A nanobody against an EthD domain-containing protein

The starting design is a 124-residue nanobody (VHH) that sits against a patch of helices and strands on its target, an EthD domain-containing protein from Sphingomonadales. All structures and binding outcomes here are computed predictions, not measurements.

Target sequence: MKVMILLKRKAGMSHADFVDHYENSHVVLAHRYLGHLFVDYRRNYPLPVLEQVGEEPNPAVADSPFDAITEIWLEDHAAWLEMQRIIADPVIGKIFMDDEEHFLDRPSLRIFPCHEVHSQAERAS

Starting design: QVQLVESGGGLVQTGDSLRLSCAASGRTSSIGLMGWFRQAPGKERELVAAINWYTGSTYYADFAKGRFTISRDNAKNMLYLRMSSLKPEDTAVYYCAAGGGSKPTTDPRYYHYWGQGTQVTVSS

Backbone model:
Amino acid sequence: MKVMILLKRKAGMSHADFVDHYENSHVVLAHRYLGHLFVDYRRNYPLPVLEQVGEEPNPAVADSPFDAITEIWLEDHAAWLEMQRIIADPVIGKIFMDDEEHFLDRPSLRIFPCHEVHSQAERAS
Amino acid sequence: QVQLVESGGGLVQTGDSLRLSCAASGRTSSIGLMGWFRQAPGKERELVAAINWYTGSTYYADFAKGRFTISRDNAKNMLYLRMSSLKPEDTAVYYCAAGGGSKPTTDPRYYHYWGQGTQVTVSS
């Protein structure tokens, strides 16, 4: 099961400082409290936005709608429910909320549990 | 990016012990899980053992239980595999691997970084 998270940086924060906080603080908390559920965990920091396929990127467009697109793979739906249960704990939830206040525009956070469809089987082991 | 370098392979006799080492370098914040895989000639690559990089929680394949020990040293970014009571069936190339999640998995697709491998040969 895949979960997609769309993140925007806190107002007044540079993208570089956003990435630094995510990779050096938030990721550590995620591994500590949730990592036992994560089959995989990837942070994607968008490059310059393309408006249409075949057009050149416009570097003068300074604003992607999001600063990061995070991917989490969970074993199953039960792992997704357990992740929600852990975050709902008042102590753990506060730890995550306090860290997010340092680098996220929290109202713009979007979390999508996904049905992932593959065009091709994974590479044989 | 993460680079993994194995060492400690070689030729040993049945019943011997051997310790493999793996040095991790680069963006080690990308590592949530580390493991050892092996591949014998004509066989599929298989998990030997895995360790949650943050908690130290371990997983072992059935053939490794009681004979092999995975361990880590986070301060040195080192992964170890101590193999004892070695058998000819343990002859393989041994690979160090790292993944971005921390849940142990036998699926090689979730290990994104791989060493070049080190040969272990167990003579009868």
């Amino acid at each position: 099961m895949k979960v997609m998270i769309l993140l925007k940086r806190k107002a007044g924060m540079s993208h570089a400082d956003f990435v630094d906080h995510y990779e050096n603080s938030h990721v550590v908390l995620a591994h500590r409290y949730l990592g036992h559920l994560f089959v995989d965990y990837r942070r994607n920091y968008p490059l310059p936005v393309l408006e249409q396929v075949g057009e050149e990127p416009n570097p003068a467009v300074a604003d992607s709608p999001f600063d990061a697109i995070t991917e989490i793979w969970l074993e199953d739906h039960a792992a997704w429910l357990e992740m929600q249960r852990i975050i709902a704990d008042p102590v753990i939830g506060k730890i995550f909320m306090d860290d997010e206040e340092h680098f996220l525009d929290r109202p713009s956070l979007r979390i999508f549990p996904c049905h992932e469809v593959h065009s091709q089987a994974e590479r044989a082991s | 990016q993460v680079q993994l370098v194995e060492s400690g392979g070689g030729l040993v006799q049945t019943g011997d012990s051997l310790r493999l080492s793996c040095a991790a370098s680069g963006r080690t914040s990308s590592i949530g899980l580390m493991g050892w895989f092996r591949q014998a000639p004509g066989k599929e690559r298989e998990l030997v053992a895995a360790i949650n990089w943050y908690t130290g929680s371990t997983y072992y394949a059935d053939f490794a239980k009681g004979r092999f020990t995975i361990s880590r040293d986070n301060a040195k970014n080192m992964l170890y595999l101590r193999m004892s009571s070695l058998k000819p069936e343990d002859t393989a190339v041994y690979y160090c691997a790292a993944g971005g999640g921390s849940k142990p998995t036998t699926d090689p697709r979730y290990y994104h970084y791989w060493g070049q491998g080190t040969q272990v040969t167990v003579s009868s």

Numbering is sequential along each chain, with no antibody scheme. CDR3 supplies most of the interface. Binder S102 hydrogen-bonds to target H31 and, with K103, pairs backbone to backbone with the target around G35 and F38. K103 also lies against target L37, V39 and E75. Binder Y110 covers target strand residues V39 and D40, and binder H112 hydrogen-bonds to D40. From CDR2, Y54 rests on target H31.

The first candidate is R27P/P108L, and predicted affinity increases. Neither position 27 in CDR1 nor 108 in CDR3 has a lasting target contact before or after, so contacts do not explain the gain. Adding one proline and removing another may change the shapes the loops prefer. Both substitutions enter the running best.

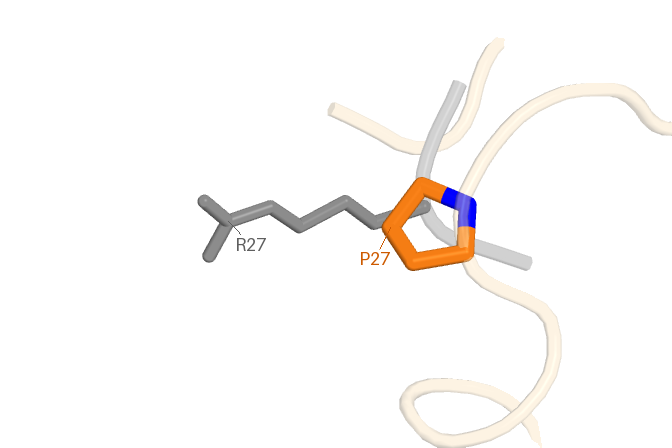
R27P, with the old side chain gray and the new one orange; target residues, blue in close-ups, are too distant to appear here. These views use one predicted model apiece and draw its polar contacts as dashes; the text goes by what most predictions agree on, which may be fewer bonds.

With Y54N/H112R, predicted affinity decreases sharply. In the running best, Y54 lies on target helix residues V28 and H31 and H112 bonds to target D40, but the variant has no reliable bound position. Asparagine offers less packing surface, and arginine, though its charge complements D40, may be too long for the site. Both are discarded.

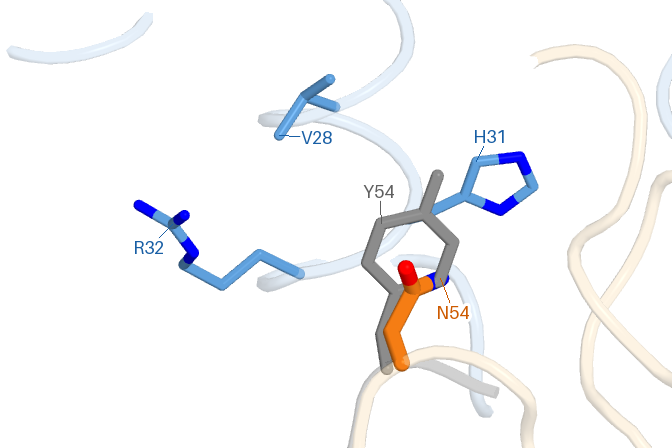
Y54N beside target V28, H31 and R32.

G100P/R109P has a strongly negative predicted effect. G100 only grazes target H31, D40 and Y41, and R109 brushes target R42 and E122, yet the complex becomes uncertain. With so little direct contact at stake, a plausible cause is that the prolines restrict the CDR3 backbone to an unsuitable shape.

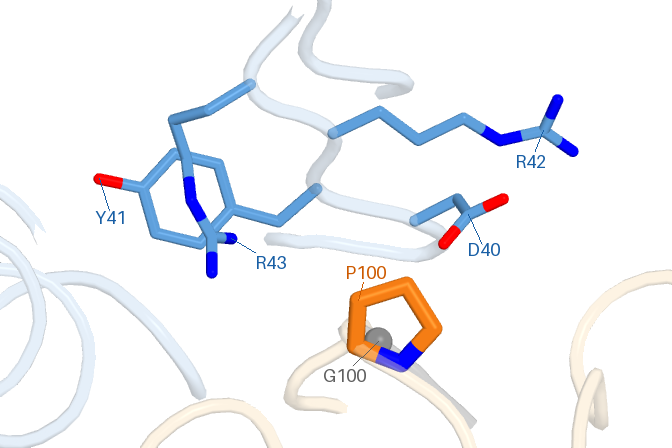
G100P, laid onto the earlier pose, near target D40, Y41, R42 and R43.

For N52Q/Y110P, the predicted effect is large and negative. N52 in CDR2 is at the fringe of target H36, whereas Y110 lies directly over target V39 and D40. No convincing complex is modelled. Proline removes the aromatic surface and constrains the loop, making it the likelier cause, though the two changes are not separated.

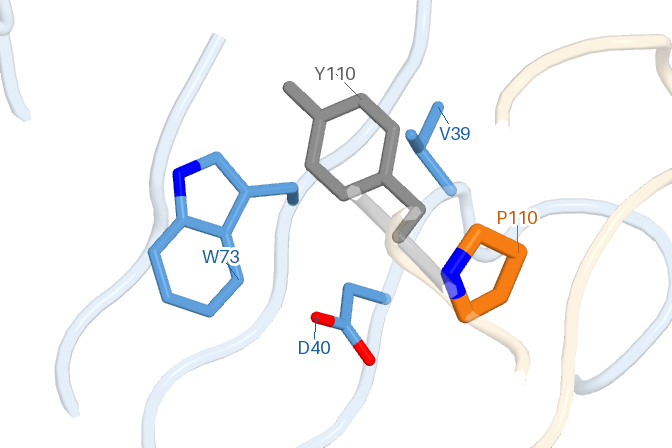
Y110P with target V39, D40 and W73.

The candidate G32M/G101S decreases predicted affinity steeply. G32 in CDR1 sits just at target H31, and G101 in CDR3 skims target F38 through Y41. With side chains added, the nanobody cannot be placed reliably. A lightly touching glycine may still matter, because it allows close approach and backbone angles that other residues disfavor.

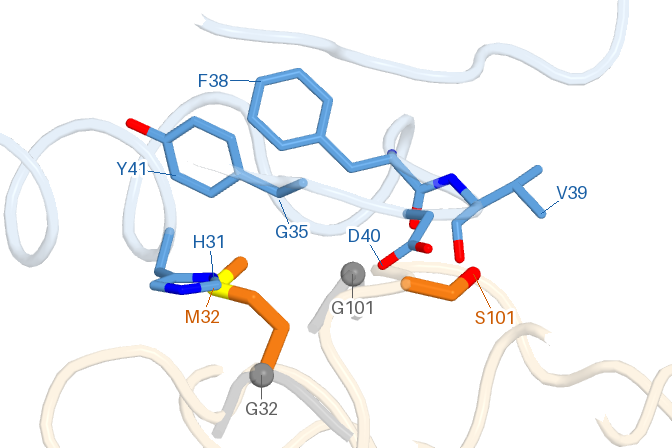
G101S and G32M on the earlier pose, with target H31, G35 and F38 through Y41.

Predicted affinity under S102R/Y110R decreases greatly. S102 had bonded to target H31 and paired with the backbone of target G35 and F38, while Y110 covered target V39 and D40. The variant finds no dependable fit. Arginine may be too bulky where the backbones meet, and it is a poor match for a ring lying on valine.

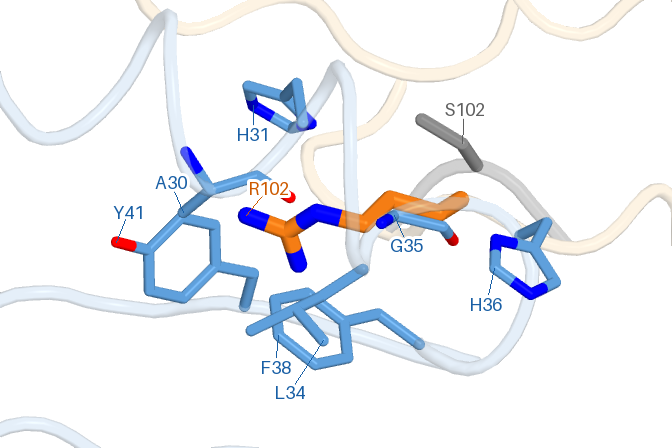
S102R, overlaid on the earlier pose, among target H31, G35, H36 and F38.

S29L/I31T/G32A/N52L gives a large decrease in predicted affinity. In the running best, S29 in CDR1 hydrogen-bonds to target E23, touches V27 and makes a backbone hydrogen bond to R43. Binder I31 and G32 graze target H31, and N52 grazes target H36. Leucine cannot replace the serine hydroxyl, and alanine may crowd position 32, but the new arrangement is too uncertain to single out a cause.

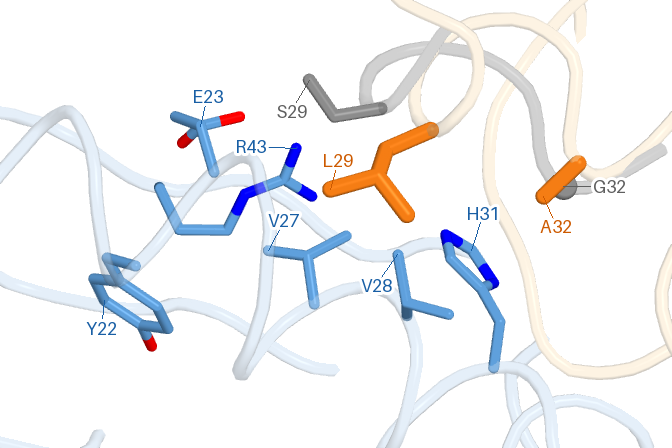
S29L and G32A on the earlier pose, near target E23, V27, H31 and R43.

Next is G100N/H112K, whose predicted effect is strongly negative. Both positions face the target strand around D40, and the variant has no well-defined binding mode. Lysine offers a favorable charge but may not reproduce the hydrogen-bond geometry and flat packing of histidine. Asparagine may also need room that G100 does not.

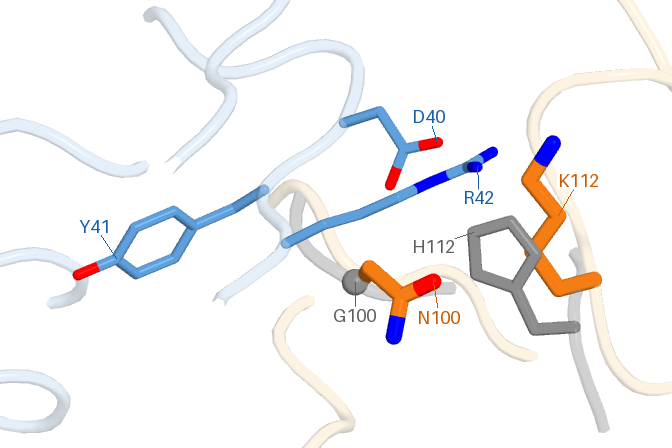
G100N and H112K facing target D40, Y41 and R42.

With Y54Q/G101Y, predicted affinity decreases markedly. Glutamine removes the ring from target V28 and H31, while tyrosine adds a large one where G101 runs along the target strand. No trustworthy placement results. Crowding next to the backbone pairing of S102 and K103 is a reasonable inference, though this pair alone cannot establish it.

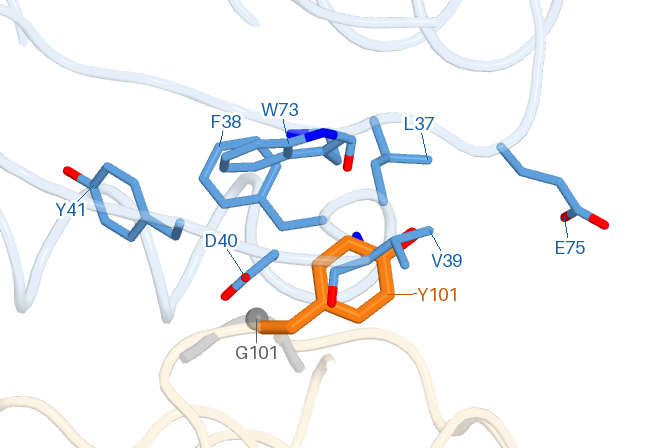
G101Y, laid onto the earlier pose, with target L37 through Y41, W73 and E75.

I31V/Y54Q leaves predicted affinity essentially unchanged. V31 grazes target H31 as isoleucine did, and Q54 keeps contact with H31 but loses target V28. Binder S29 trades its bonds to target E23 and R43 for one to N24, and binder S30 gains a backbone hydrogen bond to H31. The ring at 54 is thus dispensable here, which points to G101Y as the previous candidate's problem. The running best remains R27P/P108L.

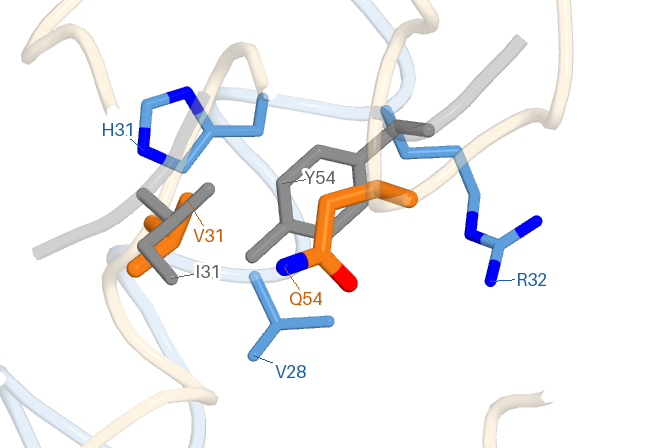
Y54Q and I31V beside target V28, H31 and R32.

The predicted effect of I31V/Y54R/R109E/Y110V is heavily negative. The modelled complex loses definition, so any explanation rests on the old contacts. Valine at 110 would cover less of target V39 and D40, and arginine at 54 brings positive charge near target R32. R109E reverses a charge beside target R42 and E122. Any of these could contribute.

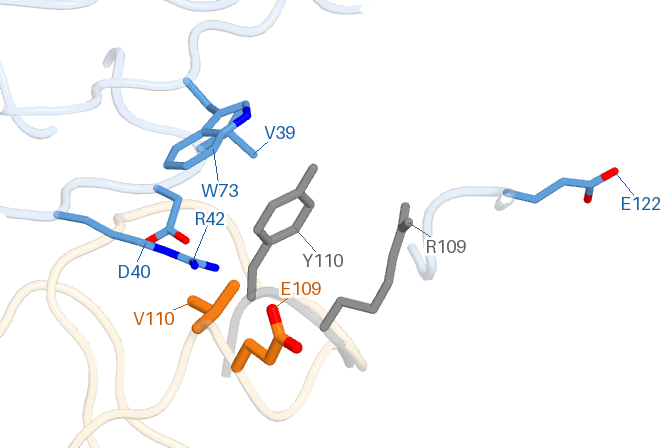
Y110V and R109E with target V39, D40, R42, W73 and E122.

For S29D/G101D/S102D/Y110F, predicted affinity decreases by a wide margin. The nanobody has no assured position on the target. In the old arrangement, aspartate at 29 would face target E23 and aspartate at 101 would lie near target D40, suggesting charge repulsion. The serine that bonds to target H31 is also replaced, and the milder Y110F cannot be judged in this company.

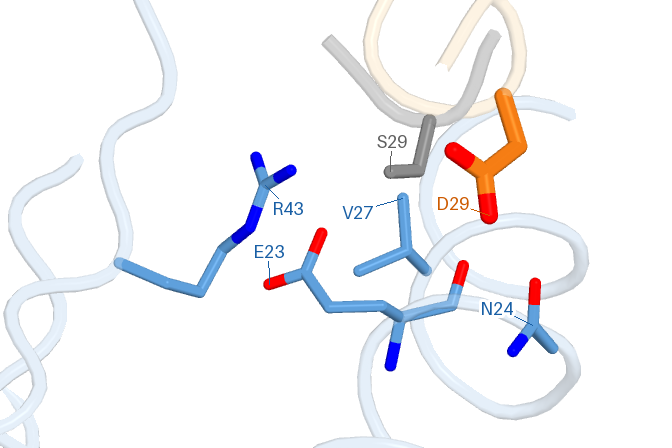
S29D on the earlier pose, near target E23, N24, V27 and R43.

S29A/S30A/G32L/G100D has a large negative predicted effect. The alanines remove hydroxyls at 29, which bonded to target E23, and at 30, which only brushed target R43. Leucine adds bulk by target H31, and aspartate adds like charge by target D40. No credible complex emerges, consistent with a need for these glycines but not proof of it.

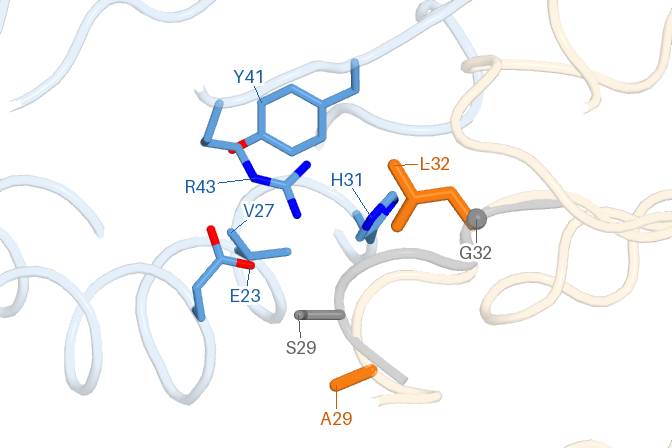
S29A and G32L, overlaid on the earlier pose, with target E23, V27, H31, Y41 and R43.

With T55V/S102A, predicted affinity increases. T55 in CDR2 had no persistent contact, but V55 rests against target R32, where swapping a hydroxyl for a methyl may suit the arginine's aliphatic stem. A102 gives up the hydrogen bond to target H31 and keeps the backbone pairing with G35 and F38, so a small side chain seems sufficient there. Binder S29 and K103 lose packing against target E23 and E75, respectively. Both substitutions join the running best.

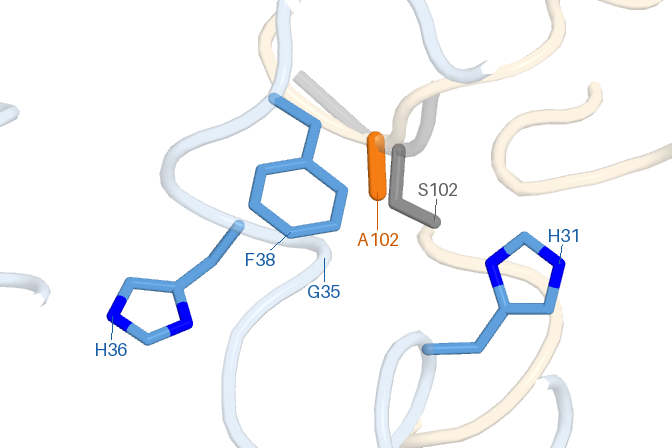
S102A among target H31, G35, H36 and F38.

Y54F/A102S decreases predicted affinity. F54 covers target V28 and H31 as tyrosine did, and S102 regains its bond to H31. Binder K103 also recovers a backbone bond with target G35 and contact with E75. These apparent gains do not explain the decline, and the running best keeps Y54 and A102.

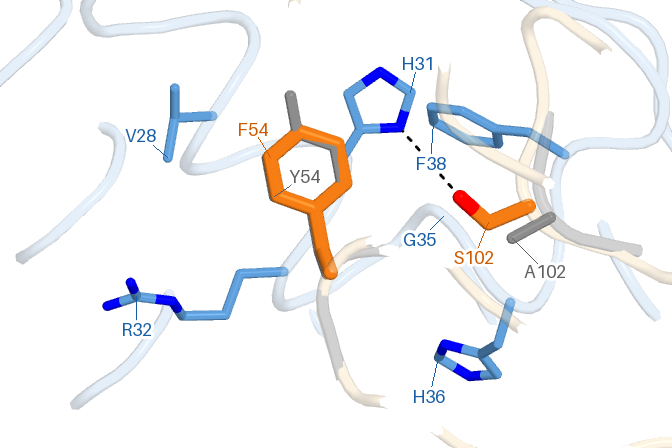
A102S and Y54F with target V28, H31, R32, G35 and F38.

For I31R/Y54F, the predicted effect is strongly negative. Binder I31 had only a glancing contact with target H31, and Y54 lay on V28 and H31. The variant cannot be positioned with confidence. A long, charged residue replacing isoleucine might unsettle CDR1 in this particular sequence, but the contacts offer no clear reason.

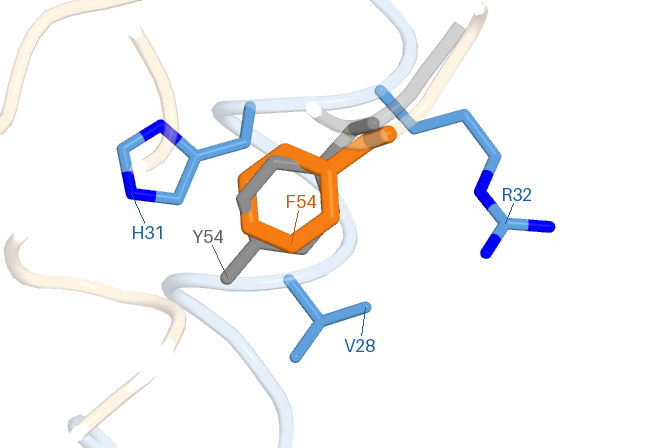
Y54F, laid onto the earlier pose, beside target V28, H31 and R32.

G100L/R109Y brings a steep decrease in predicted affinity. G100 lightly touches target H31, D40 and Y41, and R109 now brushes target R42 and H118. After substitution, the binding mode is unresolved. Proline, asparagine, aspartate and leucine at 100 all accompany large losses, suggesting a need for glycine, although each comes with other changes.

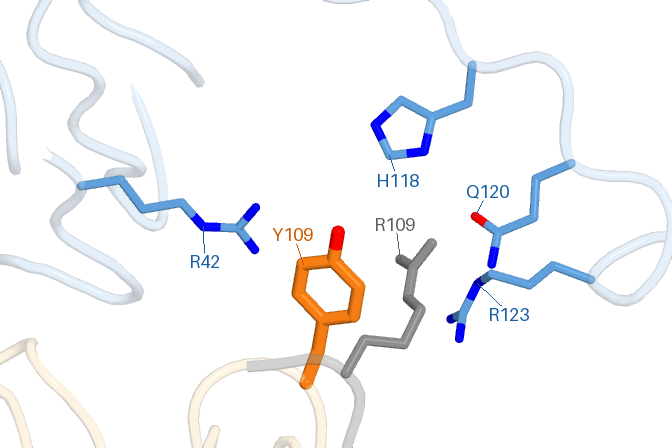
R109Y on the earlier pose, near target R42, H118, Q120 and R123.

The predicted effect of I31R/L33V/Y54F/A102S is positive. Neither R31 nor position 33 in CDR1 holds a steady target contact. F54 stays on target V28 and H31, and S102 bonds to H31 again. Binder S29 gains contact with target V27, while K103 gains a backbone bond with target G35 and packing on L37. Because Y54F/A102S and I31R/Y54F each fare poorly, the benefit appears to depend on the combination. L33V may help the loops accommodate the other changes, but it is never tested alone. All four are carried forward.

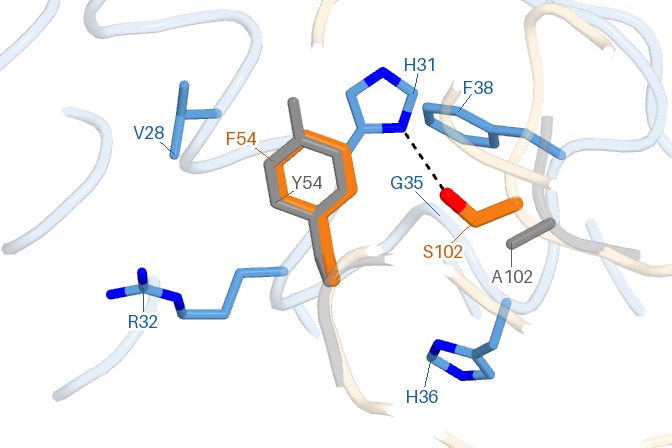
A102S and Y54F near target V28, H31, G35, H36 and F38.

This candidate is the best overall, differing from the start by R27P/I31R/L33V/Y54F/T55V/P108L. Its predicted affinity is far higher than the starting design's, and its interface is modelled with confidence.

Final design: QVQLVESGGGLVQTGDSLRLSCAASGPTSSRGVMGWFRQAPGKERELVAAINWFVGSTYYADFAKGRFTISRDNAKNMLYLRMSSLKPEDTAVYYCAAGGGSKPTTDLRYYHYWGQGTQVTVSS

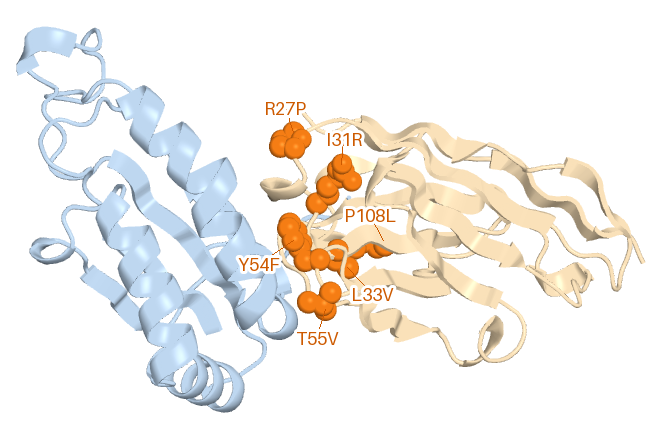
The whole final complex, with the target pale blue, the binder pale orange and side chains that differ from the start as orange spheres.

The predictions favor a binder whose CDR3 pairs with the target backbone at G35 and F38, using a small serine or alanine at 102. Beside it, K103 lies along target H36, L37 and V39 and forms a salt bridge with E75. Tyrosine is favored at 110, over target V39, D40 and W73, and histidine at 112, bonded to D40. Along the helix, the preferred arrangement has S29 bonded to target E23, a residue at 54 that covers target H31 (phenylalanine, tyrosine or glutamine, depending on context), and valine at 55 near target R32.

The predictions disfavor replacing binder G32, G100 or G101, placing acids near target E23 or D40, adding prolines to CDR3, and putting long basic side chains at 102, 110 or 112. These cautions all come from grouped substitutions, and a change that accompanies a predicted loss in one combination can be part of a gain in another.